Fitting a nanobody to a helical face of a DUF86 protein

The site on this DUF86 domain-containing protein from Methylocystaceae posed a problem of mixed chemistry. Its helices presented leucine, valine and isoleucine side chains among glutamates, a serine, a histidine and a lysine. A binder had to cover the nonpolar patches without stranding the polar groups beside them, since burying a charge without a partner is costly.

The target sequence was: MRRKTPLAPVGHMLESAVLALSYVEGMSKDDFVADRRTRQAVVMNLLIIGEMAGRLARDHNEFCAKYPDAPWLKMTSMRNRIAHGYFELDLDIVWDTVNYSLPELIAFLEPIHKELLRQDSRC

The starting binder, a 125-residue nanobody, was: EVQLVESGGGLVEAGGSLRLSCVASGLELFLYNMAWFRQVPGQEREFVSHIRAPGGRTYYADSVKGRFTISRDNAKNAMYLQMNELKPDDTAVYYCAAVHVTVPSSYWPQSDYFWGQGTQVTVSS

All structures here were modeled, and every effect on binding should be read as a prediction drawn from them. Numbering runs sequentially along each chain and follows no antibody scheme. Edits always refer to the binder, and each round was compared with the template, the best design up to that point.

At the start, the binder's CDR1 loop lay against target L14, E110, H113 and K114. CDR2 met target L19, S22 and E25, while CDR3 reached target V18, P103, I106 and E110.

In round 1, H100L/T102I was predicted to weaken binding greatly. In CDR3, H100 had hydrogen-bonded to target E110, and T102 had rested against target P103 and I106. The variant could not be placed reliably on the target, so its contacts were unknown. Leucine cannot donate a side-chain hydrogen bond to a glutamate, which offered a likely explanation, although the bulkier isoleucine could also have contributed. The starting design remained the template.

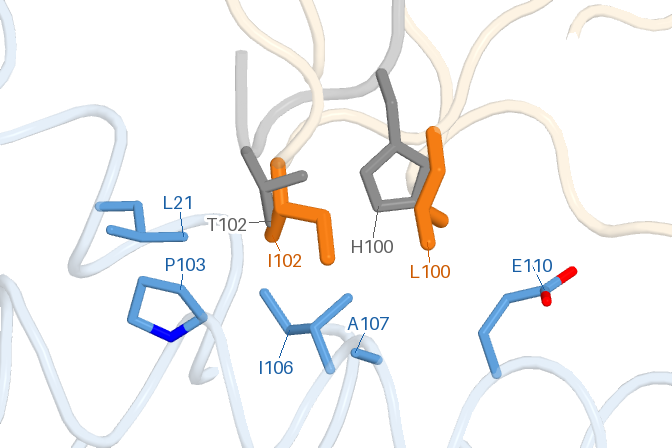
H100L/T102I near target L21, P103, I106 and E110, with old side chains in gray, new ones in orange and target residues in blue. The close-ups each come from a single predicted structure, whose polar contacts are dashed; the text counts only contacts that most of the models share.

For predicted binding to the target, P54G/P104R in round 2 was beneficial. P54 in CDR2 had leaned on target L19, whereas the new glycine made a backbone hydrogen bond to target S22. Replacing proline frees a backbone NH and loosens the loop, which may have let it settle against the serine. Position 104 in CDR3 had no consistent contact before or after, but the edits were not tested separately. Both entered the template.

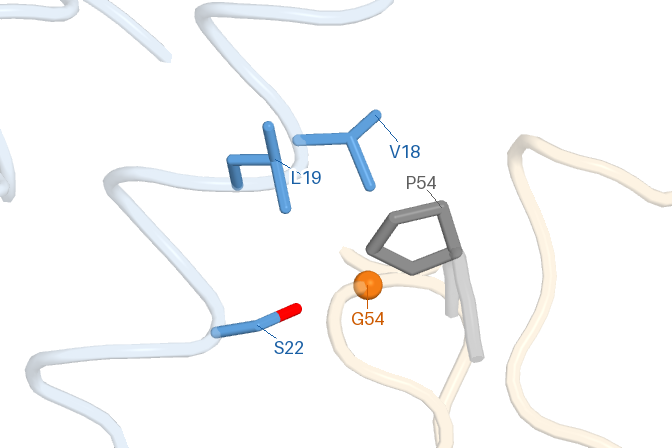
P54G beside target V18, L19 and S22.

Introducing G54W in round 3 sharply decreased the binder's predicted affinity. The glycine had held its backbone against target S22, and with tryptophan there, no dependable bound arrangement emerged. This single edit suggested that the loop passed too close to the helix for a large ring, or needed a backbone shape that tryptophan disfavored. G54 was kept.

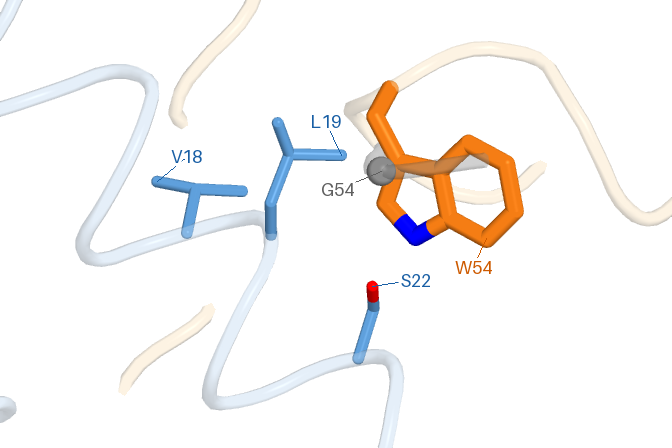
G54W beside target V18, L19 and S22.

Round 4 tested G55L, and predicted binding improved over the template. G55 had only grazed target L19. The leucine lay across target L19, S22 and Y23, and its backbone hydrogen-bonded to S22. Elsewhere, binder E28 gained contact with target L117, while G54 gave up its bond to S22 and R52 stopped lying against target E25. A side chain at 55 apparently covered helix surface that glycine had left open, in contrast to the poor fit of tryptophan next door. G55L was carried forward.

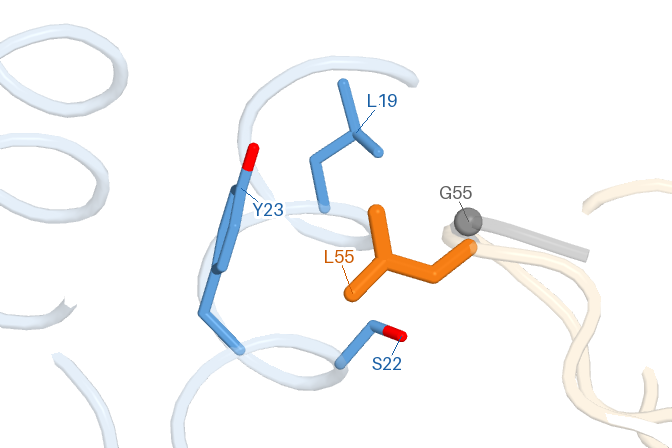
G55L beside target L19, S22 and Y23.

In models of the complex, the round 5 variant, L29F/H100P/V101A/S105I, bound far less favorably than the template. P100 lost the histidine's hydrogen bond to target E110, while A101 still touched target V18, as the valine had. Positions 29 and 105 made no lasting contact in either form. Binder Y32 picked up a bond to E110 and R52 regained its packing against target E25, but L55 left target L19. As in round 1, losing H100 accompanied a large decline, though a smaller side chain at 101 or a proline-stiffened loop could have shared the blame. None of these edits was kept.

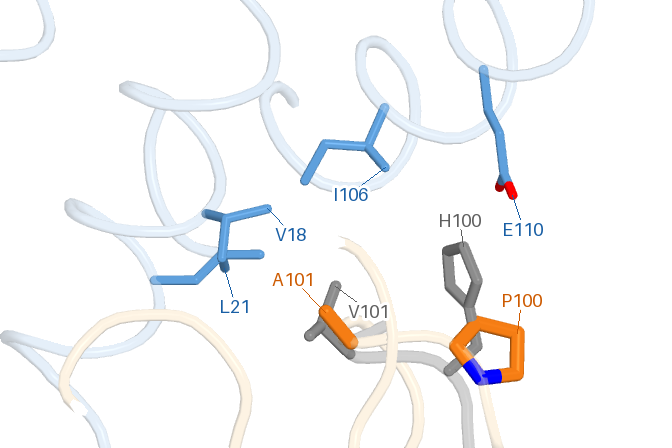
H100P/V101A near target V18, L21, I106 and E110.

With S111A in place in round 6, the binder was expected to bind about as well as before. Neither serine nor alanine at this CDR3 position stayed in contact with the target, so the hydroxyl appeared dispensable. The template retained S111.

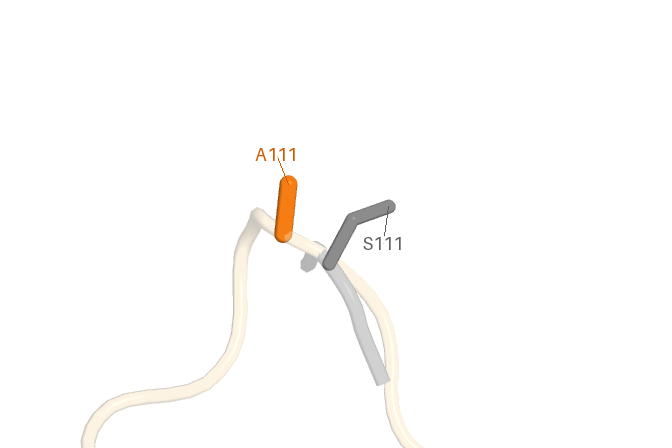
S111A, with no target residue close enough to draw.

In round 7, V103I was predicted to leave binding essentially unchanged. Although it followed directly after the contacting stretch of CDR3, binder position 103 did not engage the target with either side chain. The extra carbon presumably had nothing to cover, and the valine stayed.

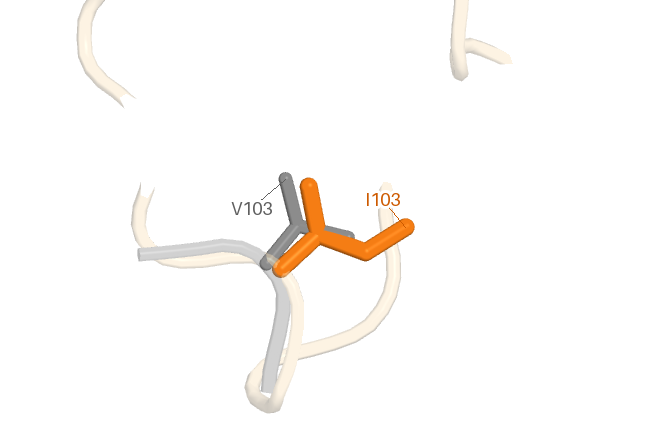
V103I, with no target residue close enough to draw.

For modeled binding, F30I/L31F/L55F/R104H in round 8 was very harmful. In the template, F30 lay against target L14 and E15, L31 against target L14 and E110, and L55 against target L19, S22 and Y23. R104 had by then shown a hydrogen bond to target N99. The variant yielded no trustworthy complex. The edits at 30, 31 and 55 all preserved nonpolar character, which hinted that shape mattered too, but no individual edit could be blamed. The template was unchanged.

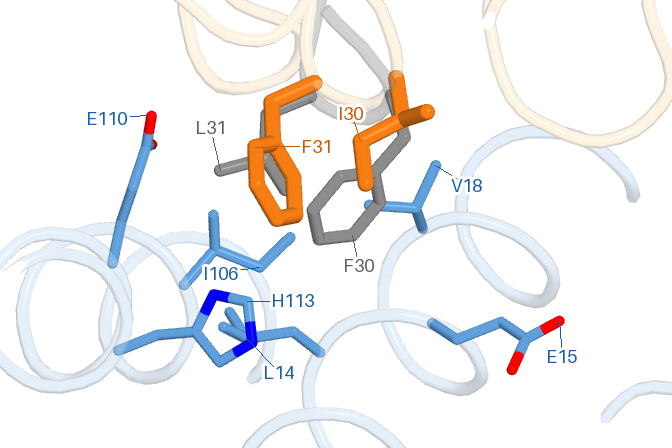
F30I/L31F near target L14, E15, V18, I106, E110 and H113.

Introducing Y107S/W108Y/P109D/D112Y in round 9 increased the predicted affinity. None of these CDR3 positions made a sustained contact with the target before or after, so the contacts did not explain the gain. An indirect effect on the loop's shape was possible. The edits joined the template as a set.

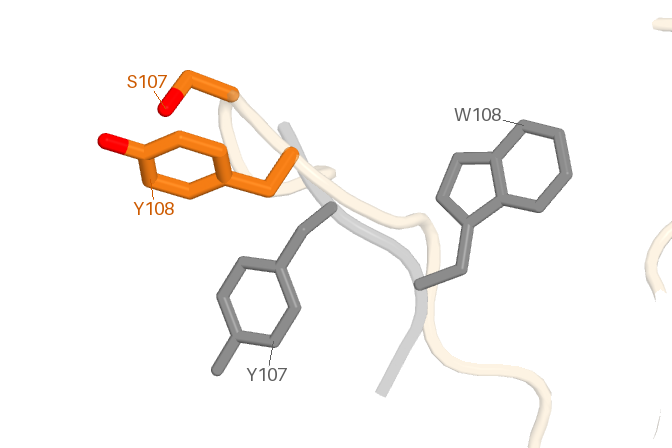
Y107S/W108Y, with the old binder laid onto the new pose and no target residue close enough to draw.

Round 10 tested E28R/L29F/L55G/D109P, and predicted binding deteriorated badly. E28 had hydrogen-bonded to target H113 and rested on H113 and L117. The arginine kept a bond to H113, added one to the backbone of target E110 and lay against target K114 instead. G55 lost the leucine's packing and its backbone bond to target S22, while positions 29 and 109 remained out of contact.

The changes spread along the interface. Binder G26 lost its backbone bond to target K114, A53 lost its own to target S22, and F30 left target E15. In exchange, G54 bonded to S22 again and R52 settled against target E25. Uncovering the helix at 55 and setting an arginine beside a lysine were both plausible costs, and the variant was dropped.

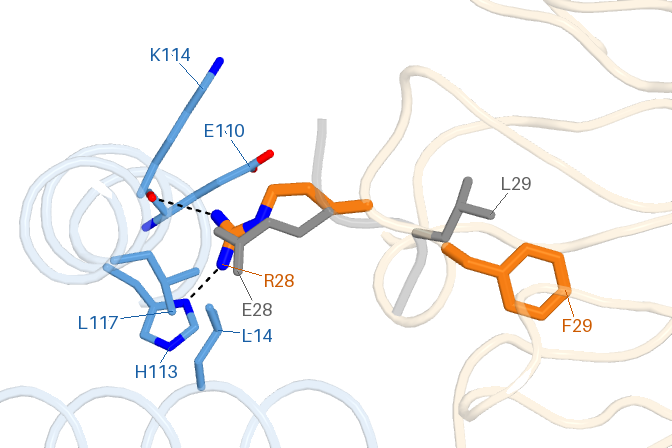
E28R/L29F near target L14, E110, H113, K114 and L117.

In the modeled complex, the round 11 variant, Y32F/R52F/R57S/T102Y, bound much less favorably than the template. Both CDR2 arginines had formed salt bridges with target E25, and R57 had also bonded to the backbone of target S22. F52 merely lay against E25, S57 lost contact, and binder A53 lost its bond to S22. Position 32 still only brushed target E110, and Y102 covered target P103 and I106 as threonine had. Leaving E25 without a positive partner was the most evident cost, though it was not isolated. The template stood.

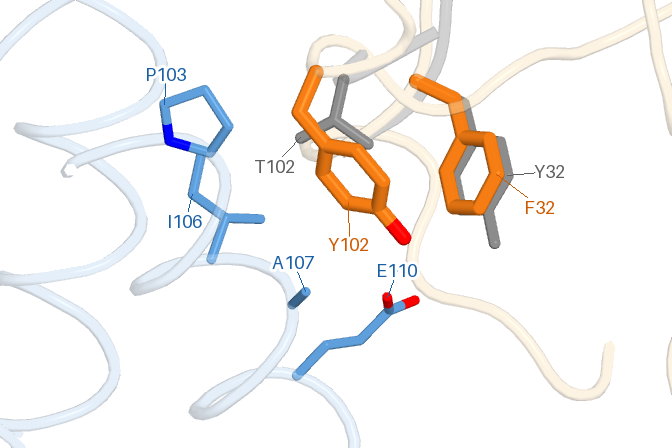
Y32F/T102Y near target P103, I106, A107 and E110.

With F30L/Y32D/A53K/G54D in place in round 12, the binder was expected to bind far worse. F30 had covered target L14, E15 and H113, and Y32 had lain at the edge of target E110. A53 had made a backbone bond to target S22, with G54 skimming target V18, L19 and S22. No reliable complex was obtained. An aspartate near E110 might have been repelled, and charged side chains at 53 and 54 might have crowded the close approach to the helix. These edits were discarded.

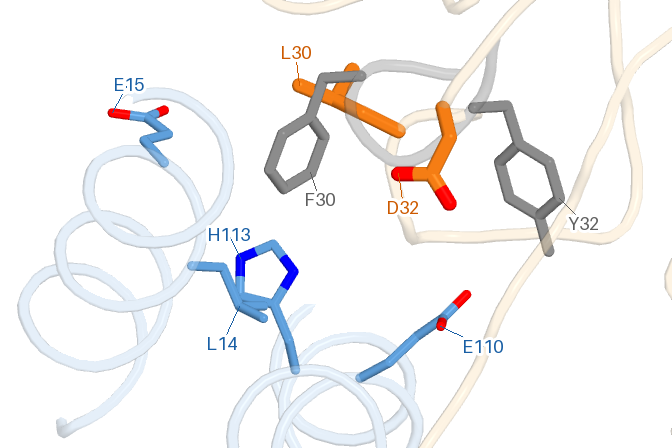
F30L/Y32D near target L14, E15, E110 and H113, with the variant laid onto the earlier design's pose.

In round 13, G26L/L31R/Y32A/H100K was predicted to weaken binding severely. The edits replaced the glycine whose backbone bonded to target K114, the leucine on target L14, and the tyrosine and histidine beside target E110. The variant found no well-defined position on the target. Arginine and lysine might seem natural partners for E110, but L31R also put a charge where a nonpolar side chain had covered L14. Added positive charge was not enough in this combination, and the template was retained.

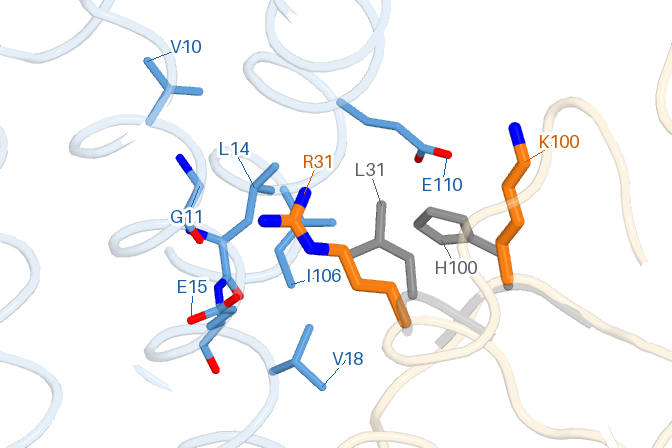
L31R/H100K near target L14, E15, V18, I106 and E110, with the variant laid onto the earlier design's pose.

For predicted binding, Y32R/R52Y in round 14 was strongly detrimental. Y32 had made only glancing contact with target E110, whereas R52 had formed a salt bridge with target E25. Again the bound arrangement was too uncertain to interpret. Tyrosine could not supply that salt bridge, echoing round 11, but position 32 had changed in both rounds as well. Neither edit was adopted.

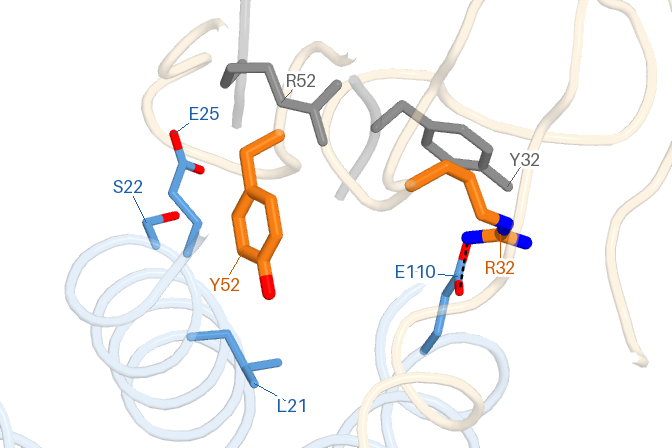
Y32R/R52Y near target L21, S22, E25 and E110.

Introducing L55N/R57K in round 15 left the predicted affinity about the same. N55 preserved the leucine's packing on target S22 and Y23 and its backbone bond to S22, and added a bond to that serine's backbone. K57 lost the arginine's links to target S22 and E25. Elsewhere, binder R52 packed against E25 and R104 bonded to target N99, while E28 left target L117 and A53 lost its bond to S22. Position 55 evidently did not have to be nonpolar, and R57 appeared replaceable here, although gains and losses may have canceled. The template kept L55 and R57.

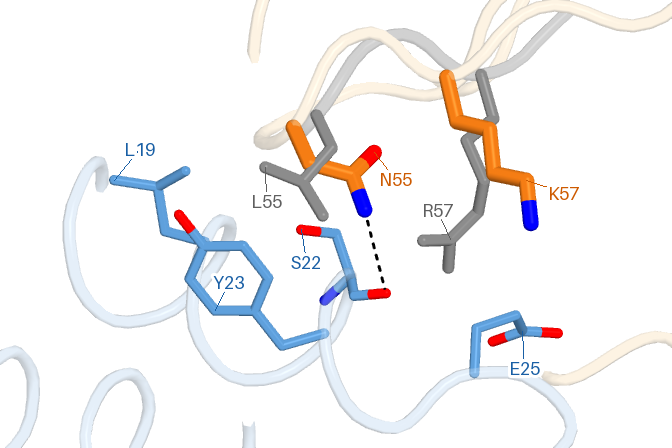
L55N/R57K near target L19, S22, Y23 and E25.

Round 16 tested L55G, and predicted binding fell far below that of the template. The glycine only grazed target L19, losing the leucine's packing on target S22 and Y23 and its backbone bond to S22. Binder A53 also lost its bond to S22, and E28 no longer rested on target H113. This single edit mirrored round 4 and showed that L55G could have accounted for much of the decline in round 10. With the asparagine result, it suggested that a medium-sized side chain at 55 both covered the helix and helped seat the CDR2 backbone. L55 stayed.

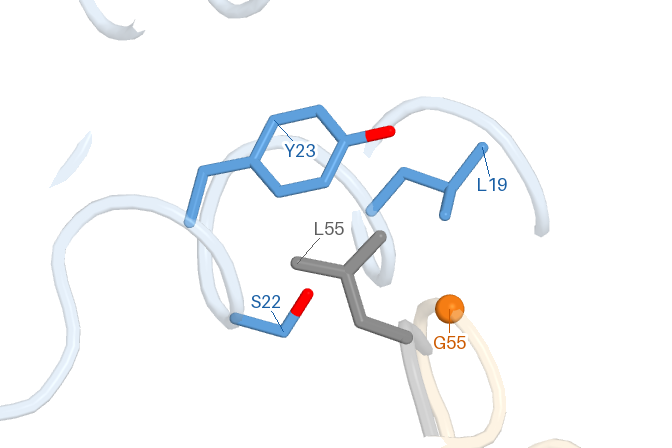
L55G beside target L19, S22 and Y23.

The best design overall was the template from round 9, carrying P54G/G55L/P104R/Y107S/W108Y/P109D/D112Y. It was predicted to bind far better than the starting nanobody, with a confidently modeled interface.

Its sequence was: EVQLVESGGGLVEAGGSLRLSCVASGLELFLYNMAWFRQVPGQEREFVSHIRAGLGRTYYADSVKGRFTISRDNAKNAMYLQMNELKPDDTAVYYCAAVHVTVRSSSYDQSYYFWGQGTQVTVSS

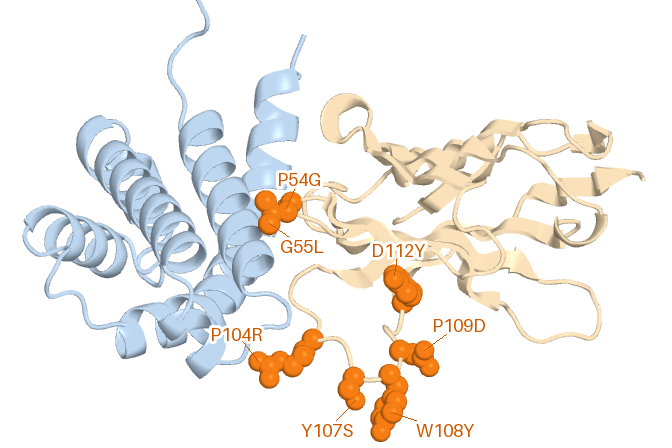
The whole final complex, with the target in pale blue, the binder in pale orange and side chains that differ from the start as orange spheres.

The predictions spoke most clearly about CDR2. They favored a medium-sized side chain at binder position 55, lying on target S22 and Y23, with the backbones of 53 and 55 bonding to S22. Leucine served, as did asparagine alongside R57K. They also favored glycine at 54 and a positive partner for target E25, with the case for R52 stronger than that for R57.

Elsewhere the evidence came from grouped edits and was less certain. In CDR1, the favored design used the G26 backbone against target K114, E28 against target H113 and L117, and nonpolar F30 and L31 over target L14. In CDR3, it paired the hydrogen-bonding H100 with target E110, and set the compact V101 on target V18 and L21 and T102 on target P103 and I106. The edits from round 9 were favored as a group, while conservative changes at binder positions 103 and 111 made little difference.

The predictions argued directly against tryptophan at 54 and glycine at 55. More tentatively, they argued against reshaping the side chains over target L14, replacing Y32, or removing H100 and R52 from the glutamates they paired with.